# Redesigning a minibinder for Spt5

The target is transcription elongation factor Spt5.

Target sequence: MPESKFFIIRTTGGQEHTVARLIENRIAIKNIGILSVLVLDNMKGYIIIEAMDGNALIEALSGLKHVRGQLKGEMDFKDIEGMLIKKPAVSELAVDDVVEIIGGPFKGMKARITRVDYDKQEARVVLLDAQYQLPVTIDTNYLKLLQKASQQQKAE

Starting minibinder: SLFRELAKRGLRLFIYYDASGRKLYIRIIDLRRGGRRYRLTVSAAESPEEIRREAIEFVERNQ

Folding the sequences together gives this model.
């Protein structure tokens, strides 16, 4: 089975749900090679469509109101996965937890949490990979939990 | 991909994501059952595999 592709479609702002529902109704009647449709409410004026190929995409969109065009380029499932995965809630992060930084200038480094600001969704961390314990404040969206503080006693 | 596995079962998913990160509103079309439609809400999804499992289980419970 050939691998499907994700396409970004421009819509009239505020009509993302409308377009998705029109596609839903079309697919319910006719087996078009559309596998999924994603509407992200933080991405106004766009929807993401998973299709077998460009011809299936054209068939699904033909004649629909509020479709403004297709952005060039395709997305992988890895790109979509990152949009759908729940990031750890700030309440799941605690002092002395070990984390990996997954974005920004310190990407790829490991750190220990020294303080969590639950209201701002930020954490103060100390980089473990540096010769000195360098403090940095990082958006918790860029942190991946590696080890809870209670689990560090097992690290032998 | 995880959505391809659902498609192989005849399921097509329409996912509406709440930007607060709290809920996924999922509409499912089951093409193997004449386009029968299902609606569910999945909160706090931690992985794409969880979305697949929830969708399959919901359809199976409501056949």
């Amino acid at each position: 089975m050939p691998e499907s592709k994700f396409f970004i479609i421009r819509t009239t702002g505020g009509q993302e749900h409308t377009v998705a529902r029109l596609i839903e109704n079309r697919i319910a009647i006719k087996n078009i090679g559309i596998l999924s449709v994603l509407v992200l409410d933080n991405m106004k004026g766009y929807i993401i469509i998973e299709a077998m190929d460009g011809n299936a995409l054209i068939e699904a969109l033909s004649g629909l109101k509020h479709v403004r065009g297709q952005l060039k380029g395709e997305m992988d499932f890895k790109d979509i996965e990152g949009m759908l995965i729940k990031k750890p809630a700030v309440s799941e992060l605690a002092v002395d937890d070990v984390v990996e930084i997954i974005g920004g200038p310190f990407k790829g480094m490991k750190a220990r949490i020294t303080r969590v600001d639950y209201d701002k969704q930020e954490a103060r961390v100390v980089l473990l990979d540096a010769q000195y314990q360098l403090p940095v404040t990082i958006d918790t969206n860029y942190l991946k939990l590696l080890q809870k503080a209670s689990q560090q006693q097992k690290a032998e | 991909s995880l959505f391809r596995e659902l498609a192989k079962r005849g399921l097509r998913l329409f996912i509406y994501y709440d930007a607060s990160g709290r809920k996924l509103y999922i509409r499912i079309i089951d093409l193997r059952r004449g386009g029968r439609r299902y609606r569910l809400t999945v909160s706090a999804a931690e992985s794409p595999e969880e979305i697949r499992r929830e969708a399959i289980e919901f359809v199976e419970r409501n056949q």

Every structure and binding outcome here is computed, and none has been measured.

## 1. What do p.Phe14Arg and p.Ala45Trp do to the binder?

Prediction: The modelled interaction gets weaker, so the starting design remains the incumbent. On the binder's first strand, Arg14 forms a salt bridge with target Glu24 but gives up phenylalanine's packing against target Ile23, Ile27 and Val37. A charge may suit this greasy patch poorly, though the binder's Trp45 also changes the interface by meeting target Lys86.

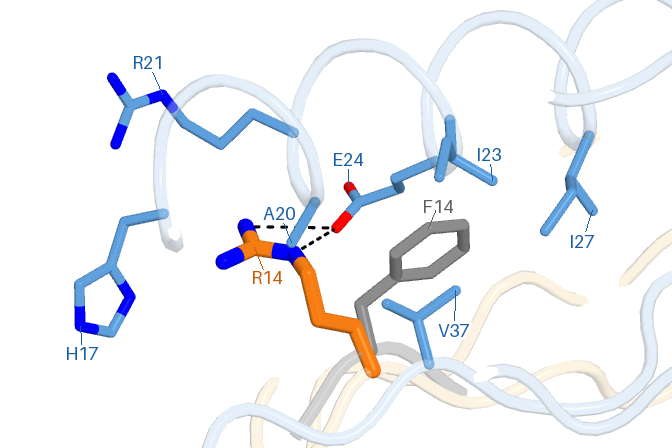
p.Phe14Arg, old side chain gray and new orange, with target residues including Ala20, Glu24 and Val37 in blue. Each close-up shows one of several predicted models, with close polar atoms joined by dashes; a bond that most other predictions lack is treated as absent in the text.

## 2. How do p.Tyr17Phe and p.Ile29Glu fare?

Prediction: Expect a much weaker binder. No reliable pose emerges, so any explanation is tentative. The binder's Ile29 normally rests against target Glu24, Ile27 and Ala28, where glutamate could bring repulsion. Its Tyr17 loses only a hydroxyl.

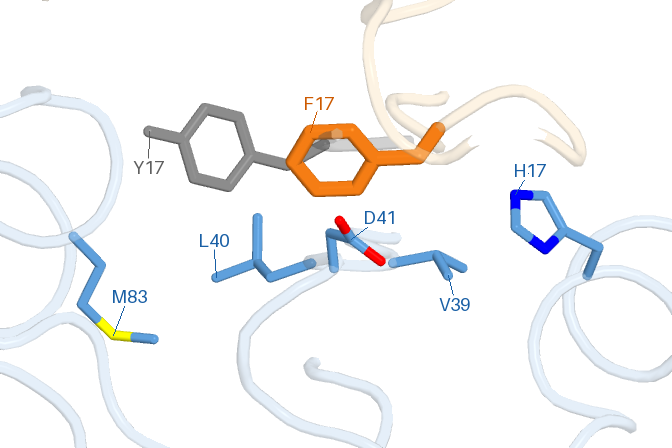
p.Tyr17Phe near target Val39, Leu40 and Asp41.

## 3. What about p.Phe14Tyr with p.Ala44Asp?

Prediction: The pair is predicted to diminish binding. The binder's Tyr14 hydrogen-bonds to target His17 and leaves target Ile23, Glu24 and Ile27, perhaps a poor trade for hydrophobic packing. Its loop residue Asp44 newly touches target Lys86.

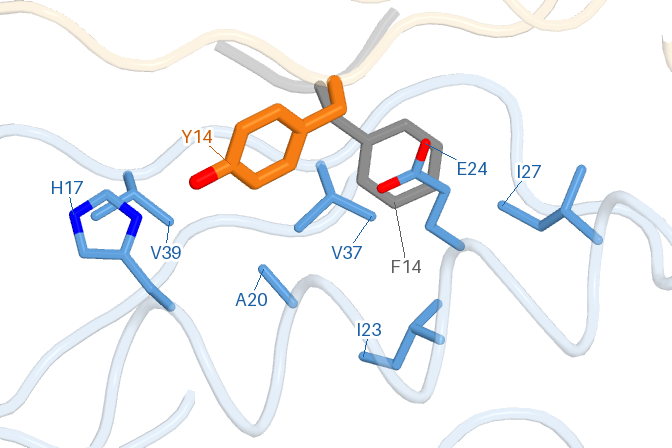
p.Phe14Tyr among target His17, Ala20 and Val37.

## 4. What follows from p.Arg12Tyr and p.Arg37Asn?

Prediction: Modelled binding is far weaker, with no dependable pose. In the incumbent, Arg12 hydrogen-bonds to the backbone of target Ile34, while Arg37 pairs with target Glu24 and bonds to target Asn25. Losing either arginine could matter.

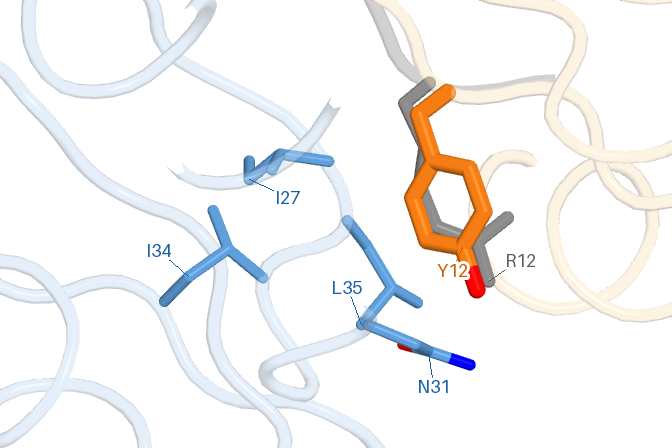
p.Arg12Tyr near target Ile34 and Leu35.

## 5. How does p.Phe14Tyr do alongside p.Arg27Lys?

Prediction: The modelled interaction gets much weaker. The binder's Tyr14 again abandons target Ile23 and Ile27, while Lys27, on its second strand, swaps proximity to target Arg21 for a salt bridge with target Glu24. That looks favorable, so the contacts leave the size of the drop unexplained.

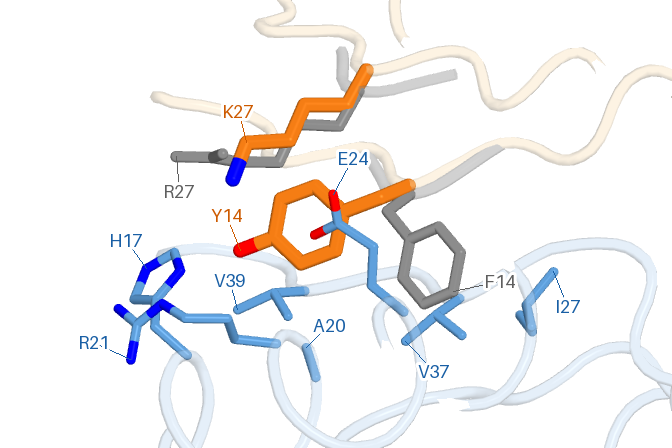
p.Phe14Tyr and p.Arg27Lys with target His17, Arg21 and Glu24.

## 6. What happens with p.Arg4Val, p.Ile15Pro and p.Ile29Trp?

Prediction: Together they are expected to diminish binding sharply, and the binder cannot be placed reliably. Its Ile15 ordinarily pairs backbone to backbone with target Val37 and Val39. Proline lacks the amide hydrogen that strand pairing needs, making it the likeliest cause, though the other replacements may contribute.

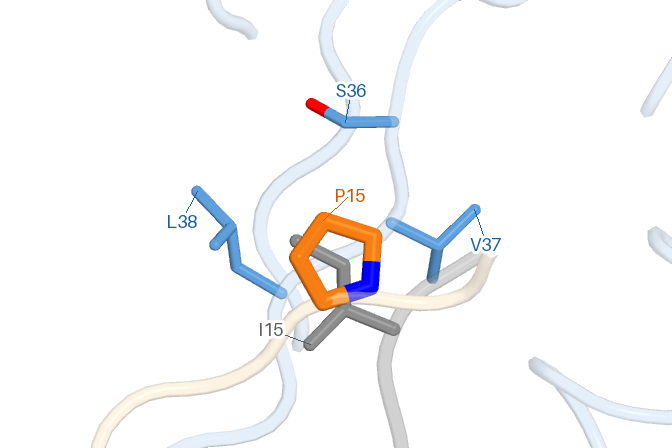
p.Ile15Pro opposite target Ser36, Val37 and Leu38.

## 7. Where do p.Leu2Ser and p.Arg12Tyr lead?

Prediction: This is expected to be a weaker binder. Ser2, in its first helix, hydrogen-bonds to target Ser4 and Glu50 but loses leucine's contact with target Phe77. Its Tyr12 lies against target Ile27, Ile34 and Leu35 without arginine's hydrogen bond. Either loss might outweigh the gains.

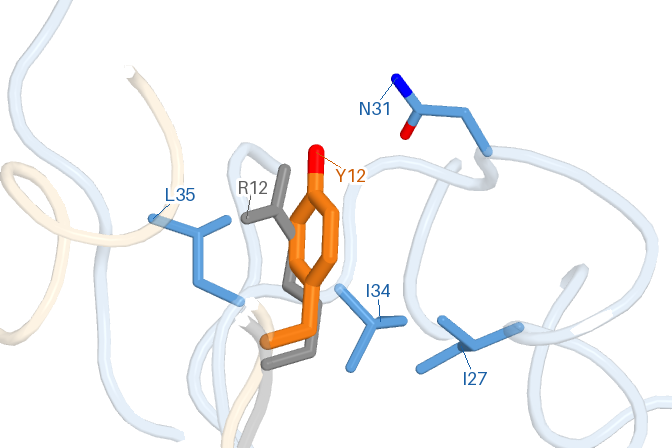
p.Arg12Tyr beside target Ile27, Ile34 and Leu35.

## 8. What comes of p.Phe14Ala, p.Arg22Asp and p.Ala45Tyr?

Prediction: The modelled interaction gets stronger, and this design becomes the incumbent. In the binder's loops, Asp22 forms a salt bridge with target Lys86, and Tyr45 lies along target Lys86, Lys87 and Pro88. Its Ala14 keeps only the contact with target Glu24, which its Tyr16 now also reaches. The loop gains may offset the missing ring, but no replacement is tested alone.

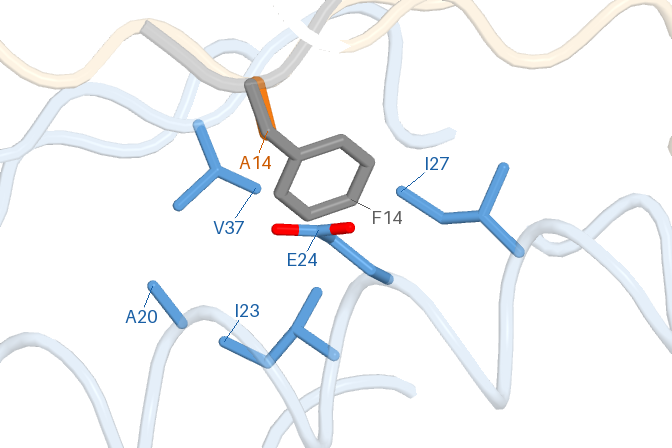
p.Phe14Ala facing target Ile23, Glu24 and Val37.

## 9. How do p.Ala7Leu and p.Ile15Val compare?

Prediction: Computed binding is weaker. The binder's Val15 preserves strand pairing but touches target Leu38 instead of Leu84, and its larger Leu7 only grazes target Leu35. Binder residues Leu2 and Phe3 also lose contacts, suggesting a displaced first helix.

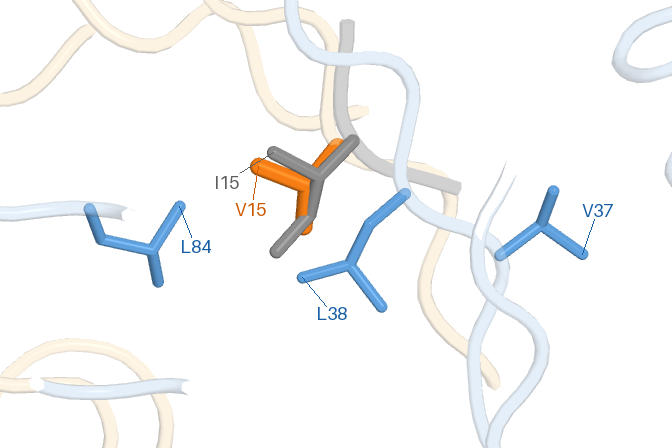
p.Ile15Val with target Val37, Leu38 and Leu84.

## 10. What is the effect of p.Ala14Val and p.Glu46Leu?

Prediction: They are predicted to boost binding, and both carry forward. The binder's Val14 reaches target Val37 as well as Glu24, plausibly because a compact, branched side chain suits both the strand and the patch. Its Leu46, like the earlier glutamate, scarcely meets target Ile85, though it could contribute indirectly.

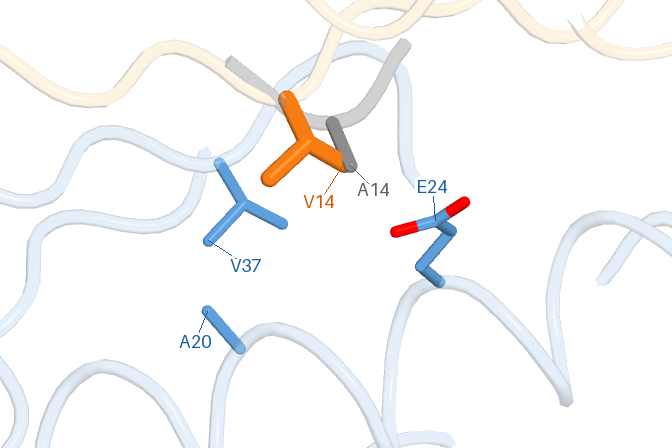
p.Ala14Val near target Ala20, Glu24 and Val37.

## 11. What changes with p.Phe3Leu and p.Glu50Trp?

Prediction: The modelled interaction weakens. The binder's Phe3 nestles among target Phe6, Ser36, Leu38, Glu50 and Phe77, whereas leucine retains only Phe77. Binder position 50 has no lasting target contact before or after, so the lost ring is the likelier explanation.

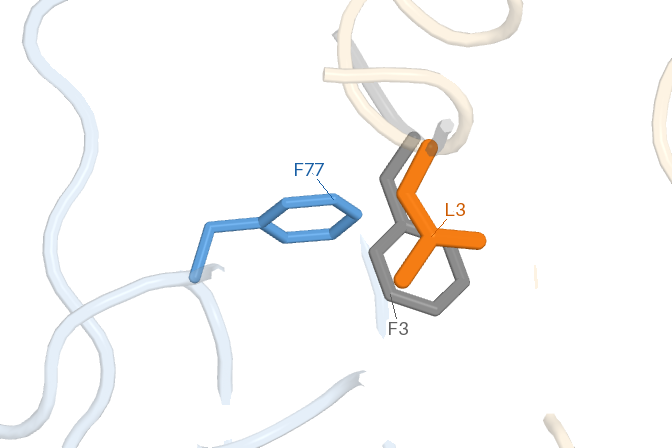
p.Phe3Leu beside target Phe77, with the old binder overlaid on the new pose.

## 12. How does Spt5 respond to p.Tyr45Ala and p.Pro48Arg in the binder?

Prediction: Modelled binding is essentially unchanged, and the incumbent stays. The binder's Ala45 sheds tyrosine's contacts, including target Lys86 through Pro88, while its Arg48 keeps target Phe77 but loses Glu81 and Ile85. Those contacts may be dispensable, or offset in a way the structure does not reveal.

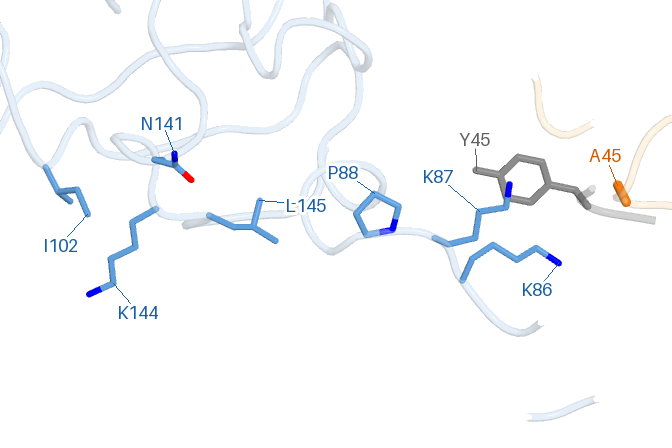
p.Tyr45Ala near target Lys86, Lys87 and Pro88.

## 13. What do p.Arg12Gly and p.Leu13Met bring?

Prediction: A far weaker binder is expected. Its Met13 maintains backbone pairing with target Leu35 and Val37, but Gly12 loses the packing against target Ile27 and the bond to target Ile34. Glycine's flexibility may also loosen the strand.

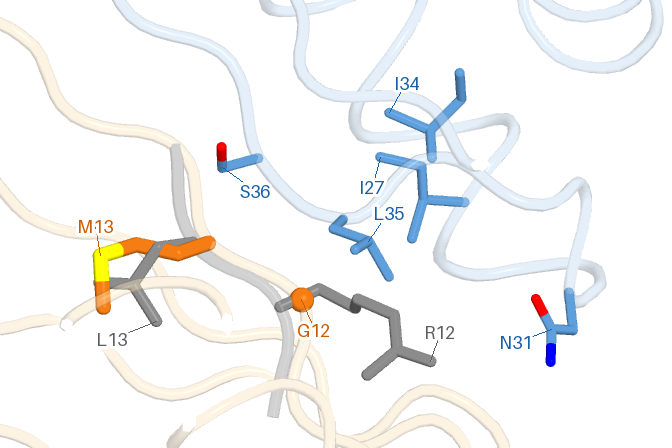
p.Arg12Gly and p.Leu13Met with target Ile27, Ile34 and Leu35.

## 14. What about p.Leu13His with p.Asp18Tyr?

Prediction: Computed binding is much weaker, and the pose shifts. The binder's Tyr18 replaces a like-charge encounter with target Asp41 with a hydrogen bond, but its His13 disengages. Target Leu35 now pairs with binder Ile15, suggesting the strand has slipped out of register.

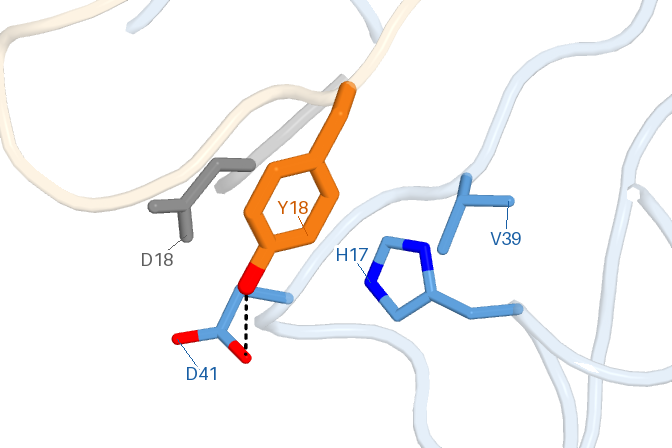
p.Asp18Tyr near target His17, Val39 and Asp41, with the old binder overlaid on the new pose.

## 15. How do p.Tyr16Arg, p.Arg27Gly and p.Ala44Pro play out?

Prediction: This step is predicted to diminish binding. The binder's Arg16 keeps target Val39 but loses His17 and Ala20, and its Gly27 forfeits the salt bridge to target Glu24. Its Pro44 loses a backbone bond with target Lys86. Any of these could be responsible.

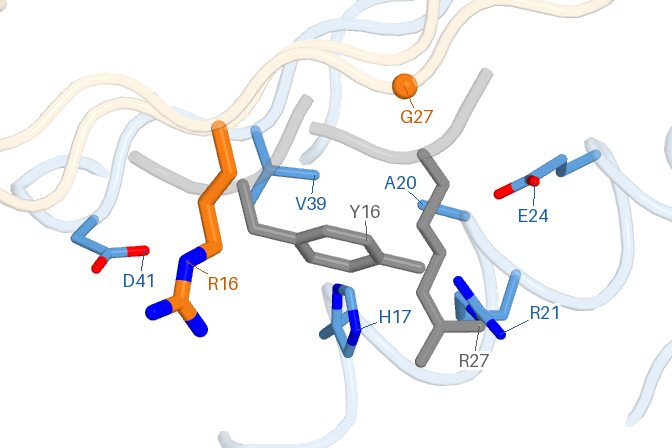
p.Tyr16Arg and p.Arg27Gly with target His17, Glu24 and Val39.

## 16. What results from p.Ser1Asn and p.Tyr17Ala?

Prediction: The design is expected to be a stronger binder and becomes the incumbent. Its Asn1 hydrogen-bonds to target Glu50 and rests against target Phe77. Its Ala17 gives up target Leu40 yet keeps backbone pairing with target Val39 and Asp41, suggesting the ring is unnecessary. Target Lys86 trades its salt bridge with binder Asp22 for a bond to the backbone of binder Gly21.

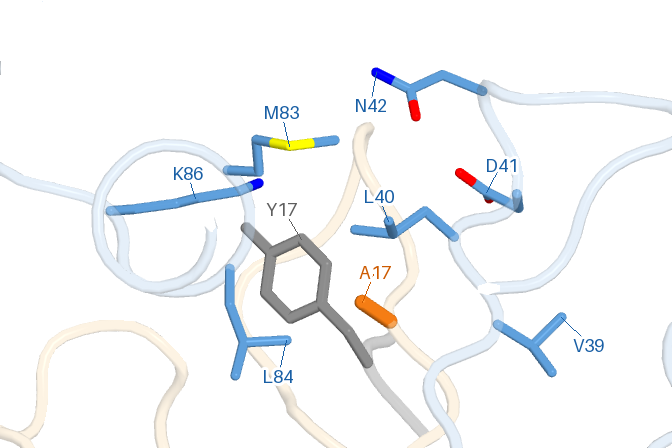
p.Tyr17Ala beside target Val39, Leu40 and Asp41.

## 17. Where do p.Leu13Tyr, p.Leu31Phe and p.Ser47Thr take the design?

Prediction: The modelled interaction gets far weaker. The binder's Tyr13 stays paired and bonds to target Glu50, but its Asn1 loses that partner and its Phe3 loses target Ser36, hinting at crowding. In the binder's loops, Phe31 leaves target Ile27 for Lys30, and Thr47 makes no lasting contact.

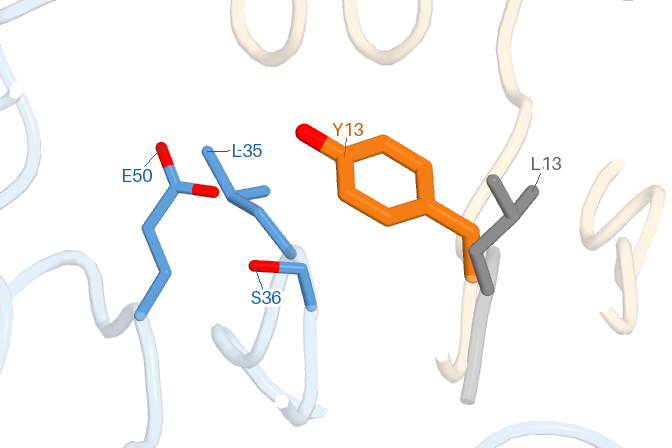
p.Leu13Tyr near target Leu35, Ser36 and Glu50.

## 18. What happens with p.Leu24Tyr and p.Leu46Lys?

Prediction: Expected binding is weaker. The binder's Tyr24 adds a hydrogen bond to the backbone of target Leu84, while its Lys46 only brushes target Ile85. Binder Ala17 and Ala19 lose their backbone bonds to target Asp41, so the bulkier ring may pry that end of the strand away.

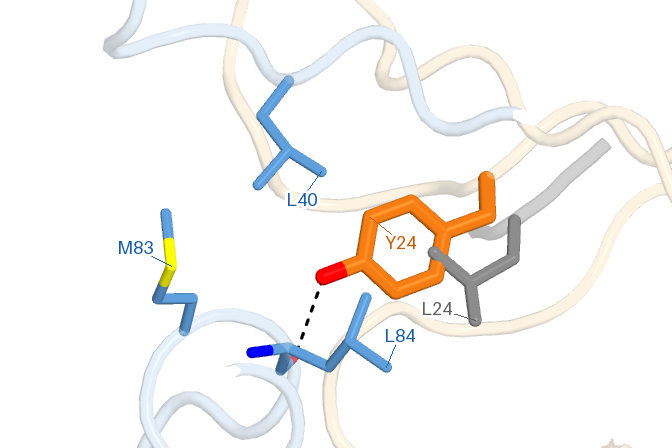
p.Leu24Tyr with target Leu40, Met83 and Leu84.

## 19. How do p.Tyr16Gln, p.Ala19Ile and p.Ile51Val fare?

Prediction: They are predicted to diminish binding. The binder's Gln16 keeps only target His17, its Ile19 loses backbone bonds to target Asp41 and Lys86, and its shorter Val51 hardly reaches target Ile85. Each loss may contribute.

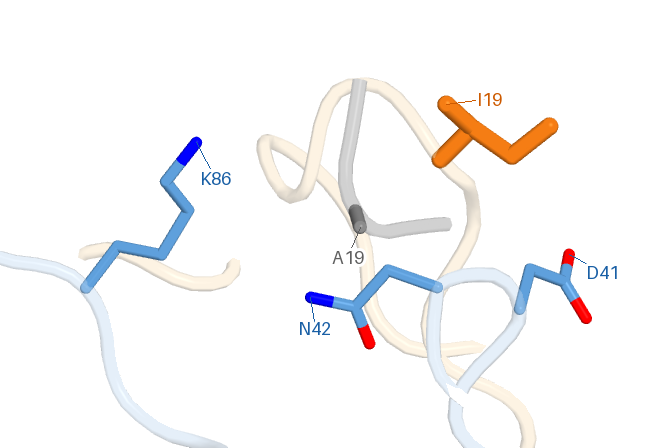
p.Ala19Ile near target Asp41, Asn42 and Lys86.

## What Spt5 wants from a binder

The best design comes from step 16 and carries p.Ser1Asn, p.Phe14Val, p.Tyr17Ala, p.Arg22Asp, p.Ala45Tyr and p.Glu46Leu. Its predicted binding is far stronger than the starting design's.

Final sequence: NLFRELAKRGLRLVIYADASGDKLYIRIIDLRRGGRRYRLTVSAYLSPEEIRREAIEFVERNQ

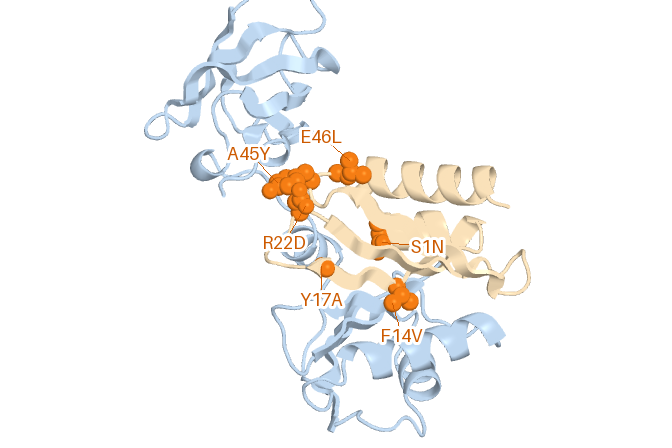
The final complex, with Spt5 pale blue, the binder pale orange and side chains that differ from the start as orange spheres.

The predictions favor a binder strand whose positions 13, 15 and 17 pair with the target backbone from Leu35 to Asp41. Along that binder strand, they prefer arginine at 12 for packing and hydrogen bonding, aliphatic Leu13 and Ile15, compact Val14 and aromatic Tyr16, with alanine sufficient at 17 and in the loop at 19.

Elsewhere on the binder, they favor hydrophobic Leu2 and aromatic Phe3 against target Phe77, polar Asn1 beside target Glu50, and nonpolar Ile29 against target Ile27. The binder's Arg27 and Arg37 complement target Glu24, and its loop backbones hold target Lys86, while its Tyr45 appears less essential.

The predictions disfavor designs with proline or glycine in the pairing strand, rings at binder position 13, large polar side chains at 14, or an acid at 29. Because every step combines replacements, these preferences for individual positions remain inferences.